# Shaping a Nanobody Interface on a Bacterial Response Regulator Domain

The target is a response regulatory domain-containing protein from Pseudomonadota.

Target sequence: MTRATILVIEDDDASRQLVTYLLEAAGHRVLAAENGAVGVRIALAESPDIILCDLQMPVMNGYEVARSLRTSMLWRVVPLVAVTAFSMPGDREKALDVGFNDHLSKPITPETFVQQVEAFLGPPFNPPAEG

Starting nanobody, numbered, like the target, sequentially along the chain shown: QVQLVESGGGSVQAGGSLRLSCAASGSTYSIRPTGWFRQAPGKEREGVAALRRSSGTTYYANSVKGRFTVSLDNAKNTVYLQMNSLKPEDTALYYCAAILAGGRSSDDPEKNYYWGQGTQVTVSA

Predicted starting complex, target first:
């Protein structure tokens, strides 16, 4: 089992605490941010393995988080996953256009949430064969 | 402390191939994504390819997809850029760069990267 560093960007205190609890109980290191601006600063400082980010937040929303992080090549290989309920046509396309890899639907399902997040981390890493 | 040293640059005719190496030394356990950037004379530096060491996930600039491959030899702490079907427009100084955990110093993503010194690639017609 591979421990990951996971950044959670979520402005709702209860939601942020639940997500943190579930992921830590599974053995992951969780970094939490209450808005997008704090989230970007933590991402740049800590280099998480995956970022879970709500789309609708005050101060700096999830679309702005994606634009900020995706300005440079190395950040494009870090999974950025929206945690949201898409409610309007085109919402998913907008998220993908600004650089989100995919989404997890709200409300989260505690029984399956960790497995869903771990799926974005990919299989356990083995060194690529040369050539 | 991490040092990145590029090698493998040189001159080649259009259609040829080169393999660049980015060897990492020092506190390599802190290294996260690693990748390649290039800067042609008079142009802005641009990203070429990136690799996430923990998963092997890769990303390529559209201009190099299908021709360039980034890979990792974890035992040697070396990231490679295999460049095939080279074109004159690929001529540039190629830099290796990496993100390190705990290395925050700026709100600008690229100012937080650790950079190598660069290796020149010249592709002639």
């Amino acid at each position: 089992m591979t421990r990951a560093t996971i950044l959670v960007i979520e402005d709702d205190d209860a939601s942020r605490q639940l997500v943190t609890y579930l992921l830590e109980a599974a053995g992951h290191r969780v970094l939490a941010a209450e808005n997008g601006a704090v989230g970007v600063r933590i991402a740049l400082a800590e280099s998480p393995d995956i970022i879970l980010c709500d789309l609708q937040m005050p101060v700096m929303n999830g679309y702005e988080v994606a634009r900020s992080l995706r300005t440079s090549m190395l950040w494009r290989v870090v999974p950025l996953v929206a945690v949201t309920a898409f409610s309007m046509p085109g919402d998913r396309e907008k998220a993908l256009d600004v650089g989100f890899n995919d989404h997890l639907s709200k409300p989260i399902t505690p029984e399956t949430f960790v497995q869903q997040v771990e799926a974005f981390l990919g299989p356990p890493f083995n060194p690529p064969a040369e050539g | 402390q991490v040092q990145l040293v590029e090698s493998g640059g040189g001159s080649v005719q259009a259609g040829g191939s080169l393999r660049l190496s980015c060897a990492a030394s020092g506190s390599t356990y802190s290294i996260r994504p690693t990748g390649w950037f290039r800067q042609a004379p008079g142009k802005e530096r641009e990203g070429v390819a990136a690799l996430r060491r923990s998963s092997g996930t890769t990303y390529y600039a559209n201009s190099v997809k299908g021709r360039f491959t980034v890979s990792l030899d974890n035992a040697k702490n070396t990231v490679y850029l295999q460049m095939n079907s080279l074109k004159p427009e690929d001529t540039a100084l190629y830099y290796c760069a990496a993100i390190l955990a705990g290395g925050r110093s700026s709100d600008d993503p690229e100012k937080n990267y650790y950079w190598g010194q660069g290796t020149q690639v010249t592709v002639s017609a």

Structures and binding effects alike are computational inferences here, not observations.

## CDR1, CDR2 and the Ends of CDR3

The first variant, A50K + G102K, placed a lysine in the binder's CDR2 and another in its CDR3. As I read it, the pair was a large predicted loss for binding, and the starting design stayed the current lead. There, A50 lay against the target's M73, L74 and V77, while the backbone of G102 hydrogen-bonded with that of the target's A45. The variant's pose was too uncertain to show what replaced these contacts. A long, charged side chain probably suits the apolar surface facing position 50 poorly, but the two mutations were not separated.

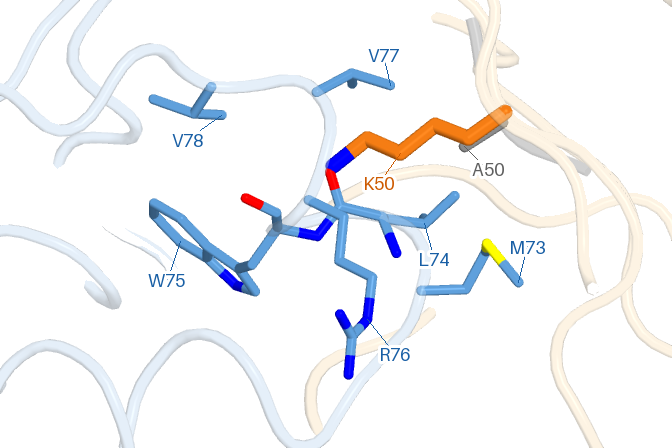
A50K in orange over the original alanine in gray, with the target's M73, L74, W75, R76, V77 and V78 in blue. Only one of the repeated predictions is pictured each time, with dashes for its possible hydrogen bonds; a bond that most other predictions lack is treated as absent in the text.

Consider next R53E + Y113L, one mutation in CDR2 and one late in CDR3. Relative to the current lead, predicted affinity was greatly lowered, so neither was kept. R53 had no lasting contact with the target, and nor did E53. Y113 had hydrogen-bonded to the target's S72 and touched S72, L74 and W75; L113 kept only L74. Hydrogen bonds from the binder's Y59 to the target's R76 and from E110 to S72 also vanished. Leucine has neither a hydroxyl nor an aromatic ring, which may account for part of the loss.

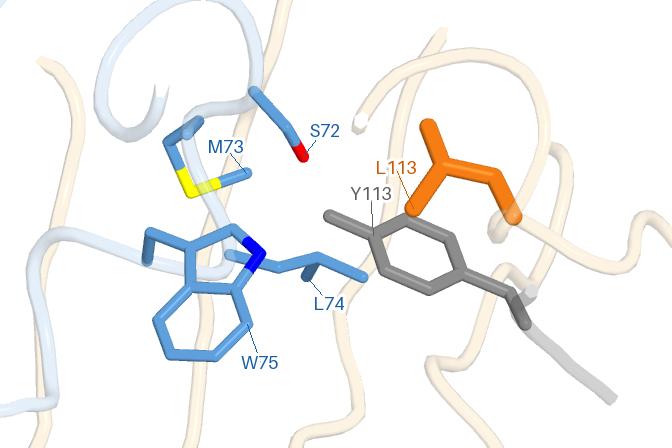
Y113L beside the target's S72, M73, L74 and W75.

R32H + P33W changed two neighbors in CDR1. The double mutation was predicted to compromise affinity severely, and the lead was again unchanged. R32 had rested on the target's S47, and P33 on its L74 and V77. No dependable pose emerged for the variant, so its new contacts cannot be read. Tryptophan is much larger than proline and may have been too big for the space, though histidine's share is unknown.

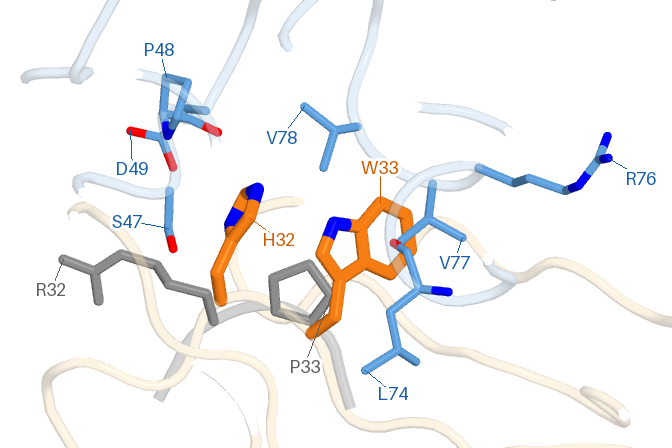
R32H and P33W near the target's S47, P48, D49, L74, R76, V77 and V78.

## CDR3 from Position 99 to Position 104

R104G replaced a long, charged CDR3 side chain with none at all. In my reading this was a clear predicted gain for binding, and G104 was carried forward. R104 had only grazed the target's L44 and A45. With glycine there, the binder's backbone at 104 hydrogen-bonded with the backbone of L44, and the backbone of G103 gained a hydrogen bond to the target's S47. Removing the bulk probably let the loop come closer.

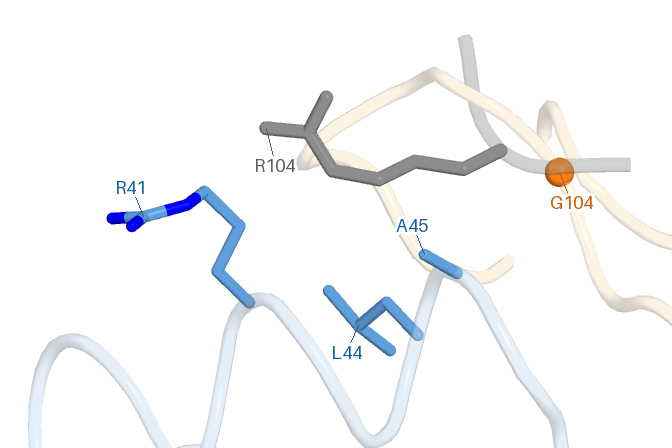
R104G beside the target's R41, L44 and A45.

The next variant was T57I + I99R, with one mutation in CDR2 and one in CDR3. Compared with the current lead, its predicted affinity was much lower, and both mutations were dropped. T57 had touched the target's V77, while I99 had lain against L74 and W75. The variant's placement was too unsure to reveal its contacts. Setting a charged arginine against the apolar L74 and W75 is a plausible cause, but T57I cannot be excluded.

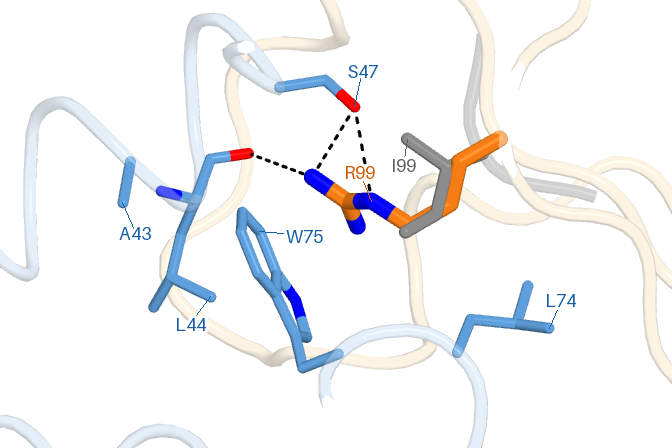
I99R facing the target's A43, L44, S47, L74 and W75.

## CDR2 at Positions 50, 56 and 59

A50V + G56Y added bulk at two CDR2 positions. Together they were predicted to compromise affinity, plainly though not drastically, and the lead stood. V50 kept all of A50's contacts, with the target's M73, L74 and V77, and Y56 made no more lasting contact than G56 had. The one recorded loss lay elsewhere, in the hydrogen bond from the binder's E110 to the target's S72. These contacts do not explain the result well.

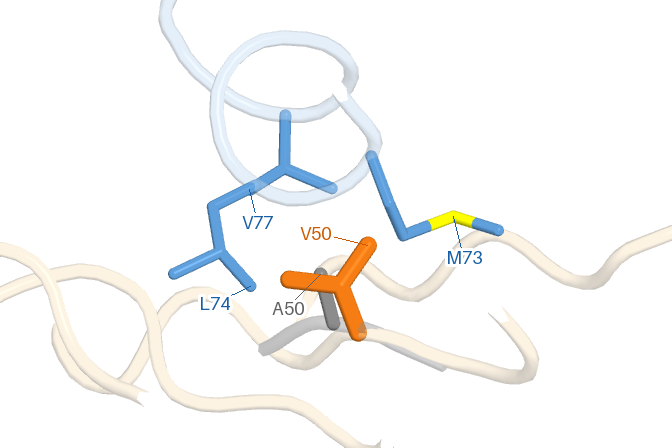
A50V against the target's M73, L74 and V77.

G56W tested position 56 alone, with a still larger aromatic side chain. I take it as a predicted loss for binding, moderate in size, and G56 was retained. W56 only brushed the target's P124. Meanwhile E110 lost its hydrogen bond to S72, and Y113 its contact with W75. The large side chain apparently brought little contact of its own to offset those losses.

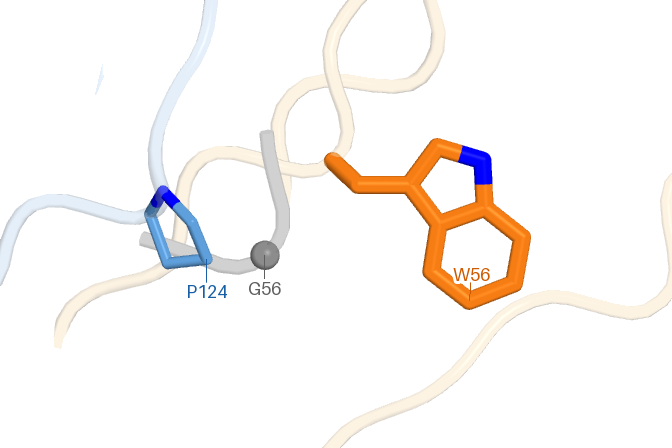
G56W near the target's P124.

Consider Y59W, which exchanged one aromatic CDR2 residue for another. Relative to the current lead, predicted affinity was lowered, and the tyrosine stayed. Y59 had touched the target's M73 and R76 and hydrogen-bonded to R76. W59 kept the touching contacts but not that bond, and E110 again lost its bond to S72. Tryptophan lacks tyrosine's hydroxyl, so the lost polar contact may have contributed.

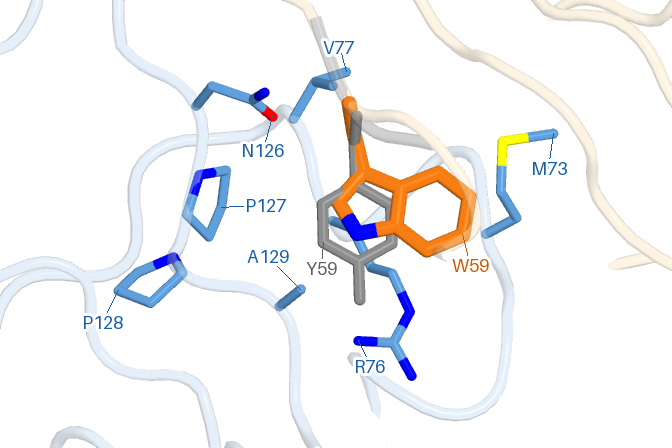
Y59W near the target's M73, R76, V77, N126, P127, P128 and A129.

## Positions 33, 52 and 104

P33A + R52N made a CDR1 and a CDR2 side chain smaller. The pair was predicted to boost affinity, and both mutations joined the lead. A33 only skimmed the target's L74 and V77. N52 gave up R52's contact with P79 but kept V77, and its side chain hydrogen-bonded to V77's backbone. The binder's R32 now hydrogen-bonded to the backbone of S47 and touched S47 and D49. There were costs too: Y59's bond to R76 and the backbone bonds of G103 to S47 and of G104 to L44. Asparagine, short and polar, seems able to serve V77 well, but the gain belongs to the pair.

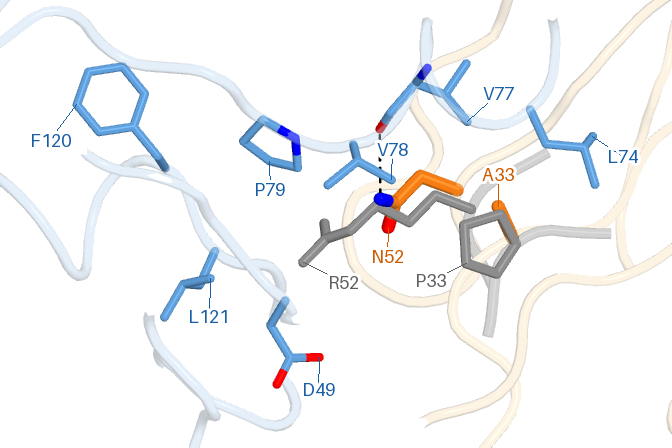
P33A and R52N near the target's D49, L74, V77, V78, P79, F120 and L121.

N52R + G104R returned arginine to two positions at once. My reading is of a large predicted loss for binding, and the lead kept N52 and G104. R52 actually gained polar contacts, with a salt bridge to the target's D49 and a side-chain hydrogen bond to the backbone of P48. R104, however, had no lasting contact, whereas G104 had shared a backbone hydrogen bond with A45. R32 also lost its bond to S47's backbone. Bulk at 104 may again have hindered the loop, though this variant does not isolate it.

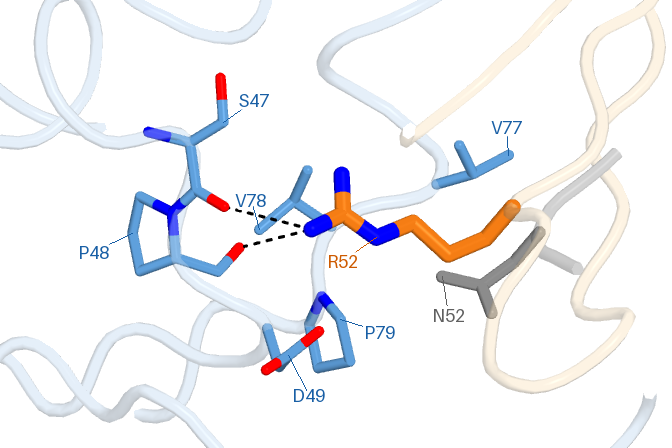
N52R near the target's S47, P48, D49, V77, V78 and P79.

## CDR3 Against R41, S72 and W75

Consider I99L + D107L, which put leucine at two CDR3 positions. Relative to the current lead, predicted affinity was raised, and both leucines were carried forward. L99 kept I99's contacts with the target's L74 and W75 and added S47. D107 had merely grazed L44, while L107 settled against R41. E110 also regained a hydrogen bond to S72. The wider contact made by the leucines may have helped, but their shares are unknown.

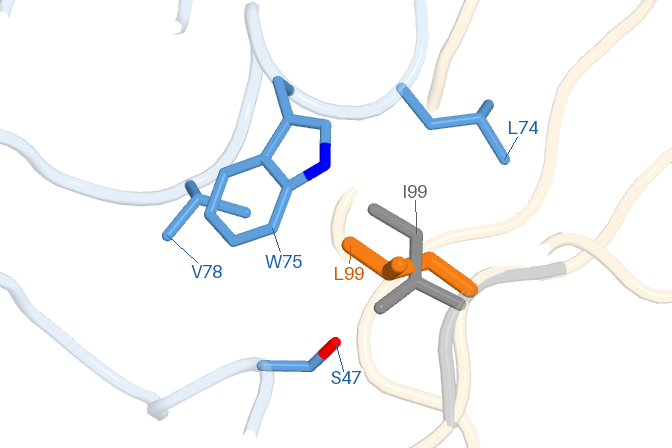
I99L against the target's S47, L74, W75 and V78.

L100R + Y113R introduced two arginines into CDR3. The pair was predicted to compromise affinity severely, and neither was kept. The backbone of L100 had hydrogen-bonded to the target's S47, which R100 only grazed. R113 kept Y113's contact with L74 but lost W75 and the hydrogen bond to S72. The backbone bonds of G103 and G104 with A45 disappeared as well. Arginine cannot replace tyrosine's aromatic ring, a likely part of the problem.

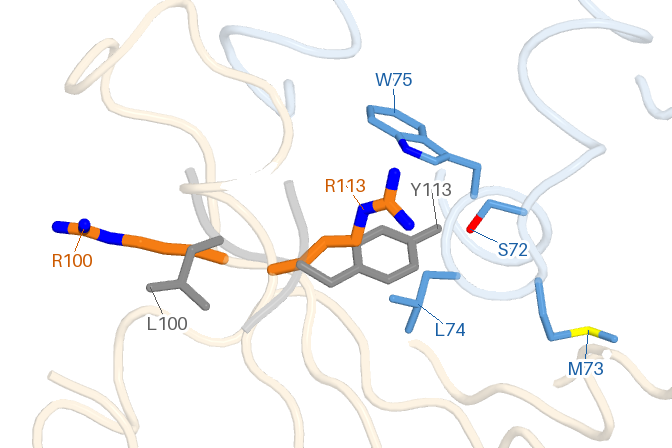
L100R and Y113R near the target's S72, M73, L74 and W75.

Y113I tested position 113 on its own. I would call it a large predicted loss for binding, and Y113 remained. Isoleucine still touched the target's L74, but the contact with W75 and the hydrogen bond to S72 were gone. A new hydrogen bond from the binder's N112 to S47 did not compensate. Apolar character alone, it seems, is not enough here.

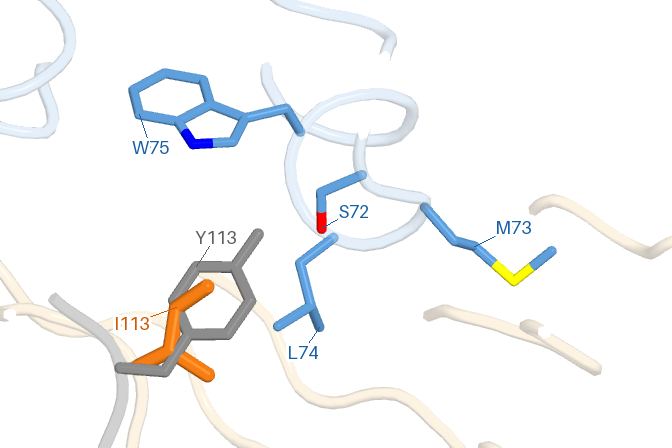
Y113I beside the target's S72, M73, L74 and W75.

Consider P109S, a change from an apolar to a small polar residue. Relative to the current lead, predicted affinity was greatly lowered, and the proline stayed. P109 had touched the target's L44, S72 and W75. S109 made a hydrogen bond to S72 instead, and G103 lost its backbone bond with A45. One polar contact probably could not replace the apolar surface that proline offered.

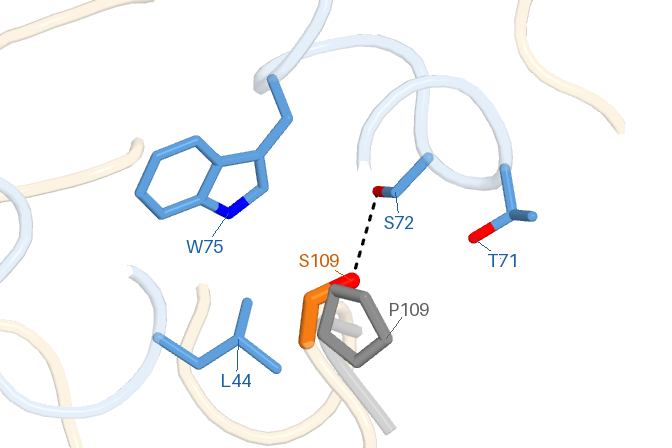
P109S near the target's L44, T71, S72 and W75.

## Positions 35, 101 and 103

G103E gave a CDR3 glycine a charged side chain. The mutation was predicted to spare affinity, leaving it about the same, so G103 was kept. The backbone hydrogen bond between G103 and the target's A45 was replaced by a glancing touch from E103. That bond may therefore matter less than it appears.

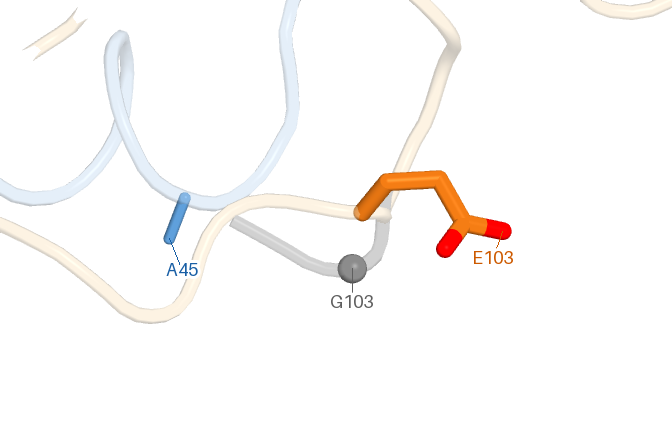
G103E beside the target's A45.

G35N + A101V enlarged one residue in CDR1 and one in CDR3. I read the pair as a large predicted loss for binding, and the lead was unchanged. G35 had only grazed the target's L74, and A101 its E46 and S47. The variant's pose was too uncertain to interpret. Added size may have been the difficulty at either position, or at both.

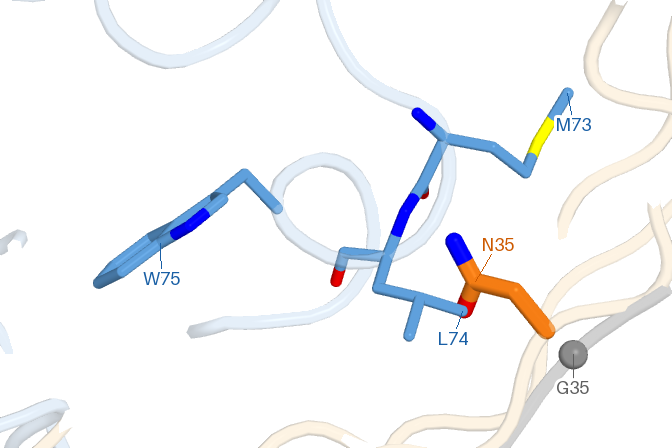
G35N near the target's M73, L74 and W75.

The best design overall carries R104G, P33A, R52N, I99L and D107L, and its predicted binding is far better than the starting design's.

Best design: QVQLVESGGGSVQAGGSLRLSCAASGSTYSIRATGWFRQAPGKEREGVAALNRSSGTTYYANSVKGRFTVSLDNAKNTVYLQMNSLKPEDTALYYCAALLAGGGSSLDPEKNYYWGQGTQVTVSA

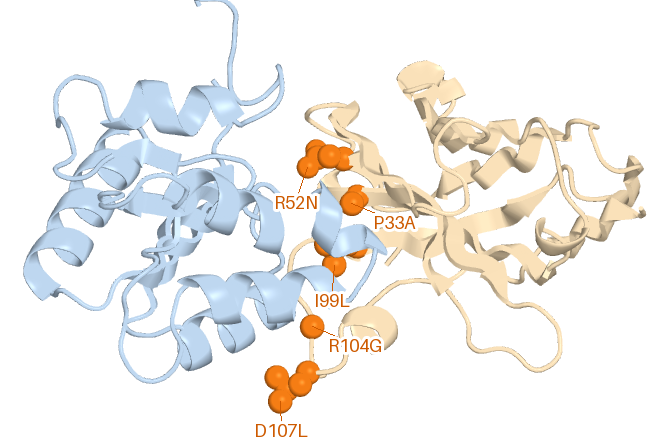
The whole complex, with the target in pale blue, the binder in pale orange and the side chains that differ from the start as orange spheres.

## What This Target Wants from a Binder

The predictions most firmly favor tyrosine at binder position 113, where it meets the target's S72, L74 and W75. Leucine, isoleucine and arginine all fared far worse there, isoleucine on its own. Proline at 109 is similarly favored over serine, for its contacts with L44, S72 and W75.

Position 99 appears to want an apolar side chain against L74 and W75. Leucine came with a gain and arginine with a large loss, though each had a partner mutation. Position 50 seems to prefer small alanine, again on paired evidence. Tyrosine is favored over tryptophan at 59, but its bond to R76 is not essential, since a better design lacked it.

Glycine is favored at 104, where backbone contact replaced a bulky arginine, and at 56, where tryptophan lowered predicted affinity. Position 103 looks tolerant. Alanine at 33 with asparagine at 52, and leucine at 107 with leucine at 99, are supported only as pairs.

What to avoid, on these predictions, is charge facing the apolar L74 and W75, and bulk where the binder's backbone lies close to the target. An added polar contact is no guarantee of improvement: R52 gained a salt bridge and S109 a hydrogen bond, both in variants that fared far worse.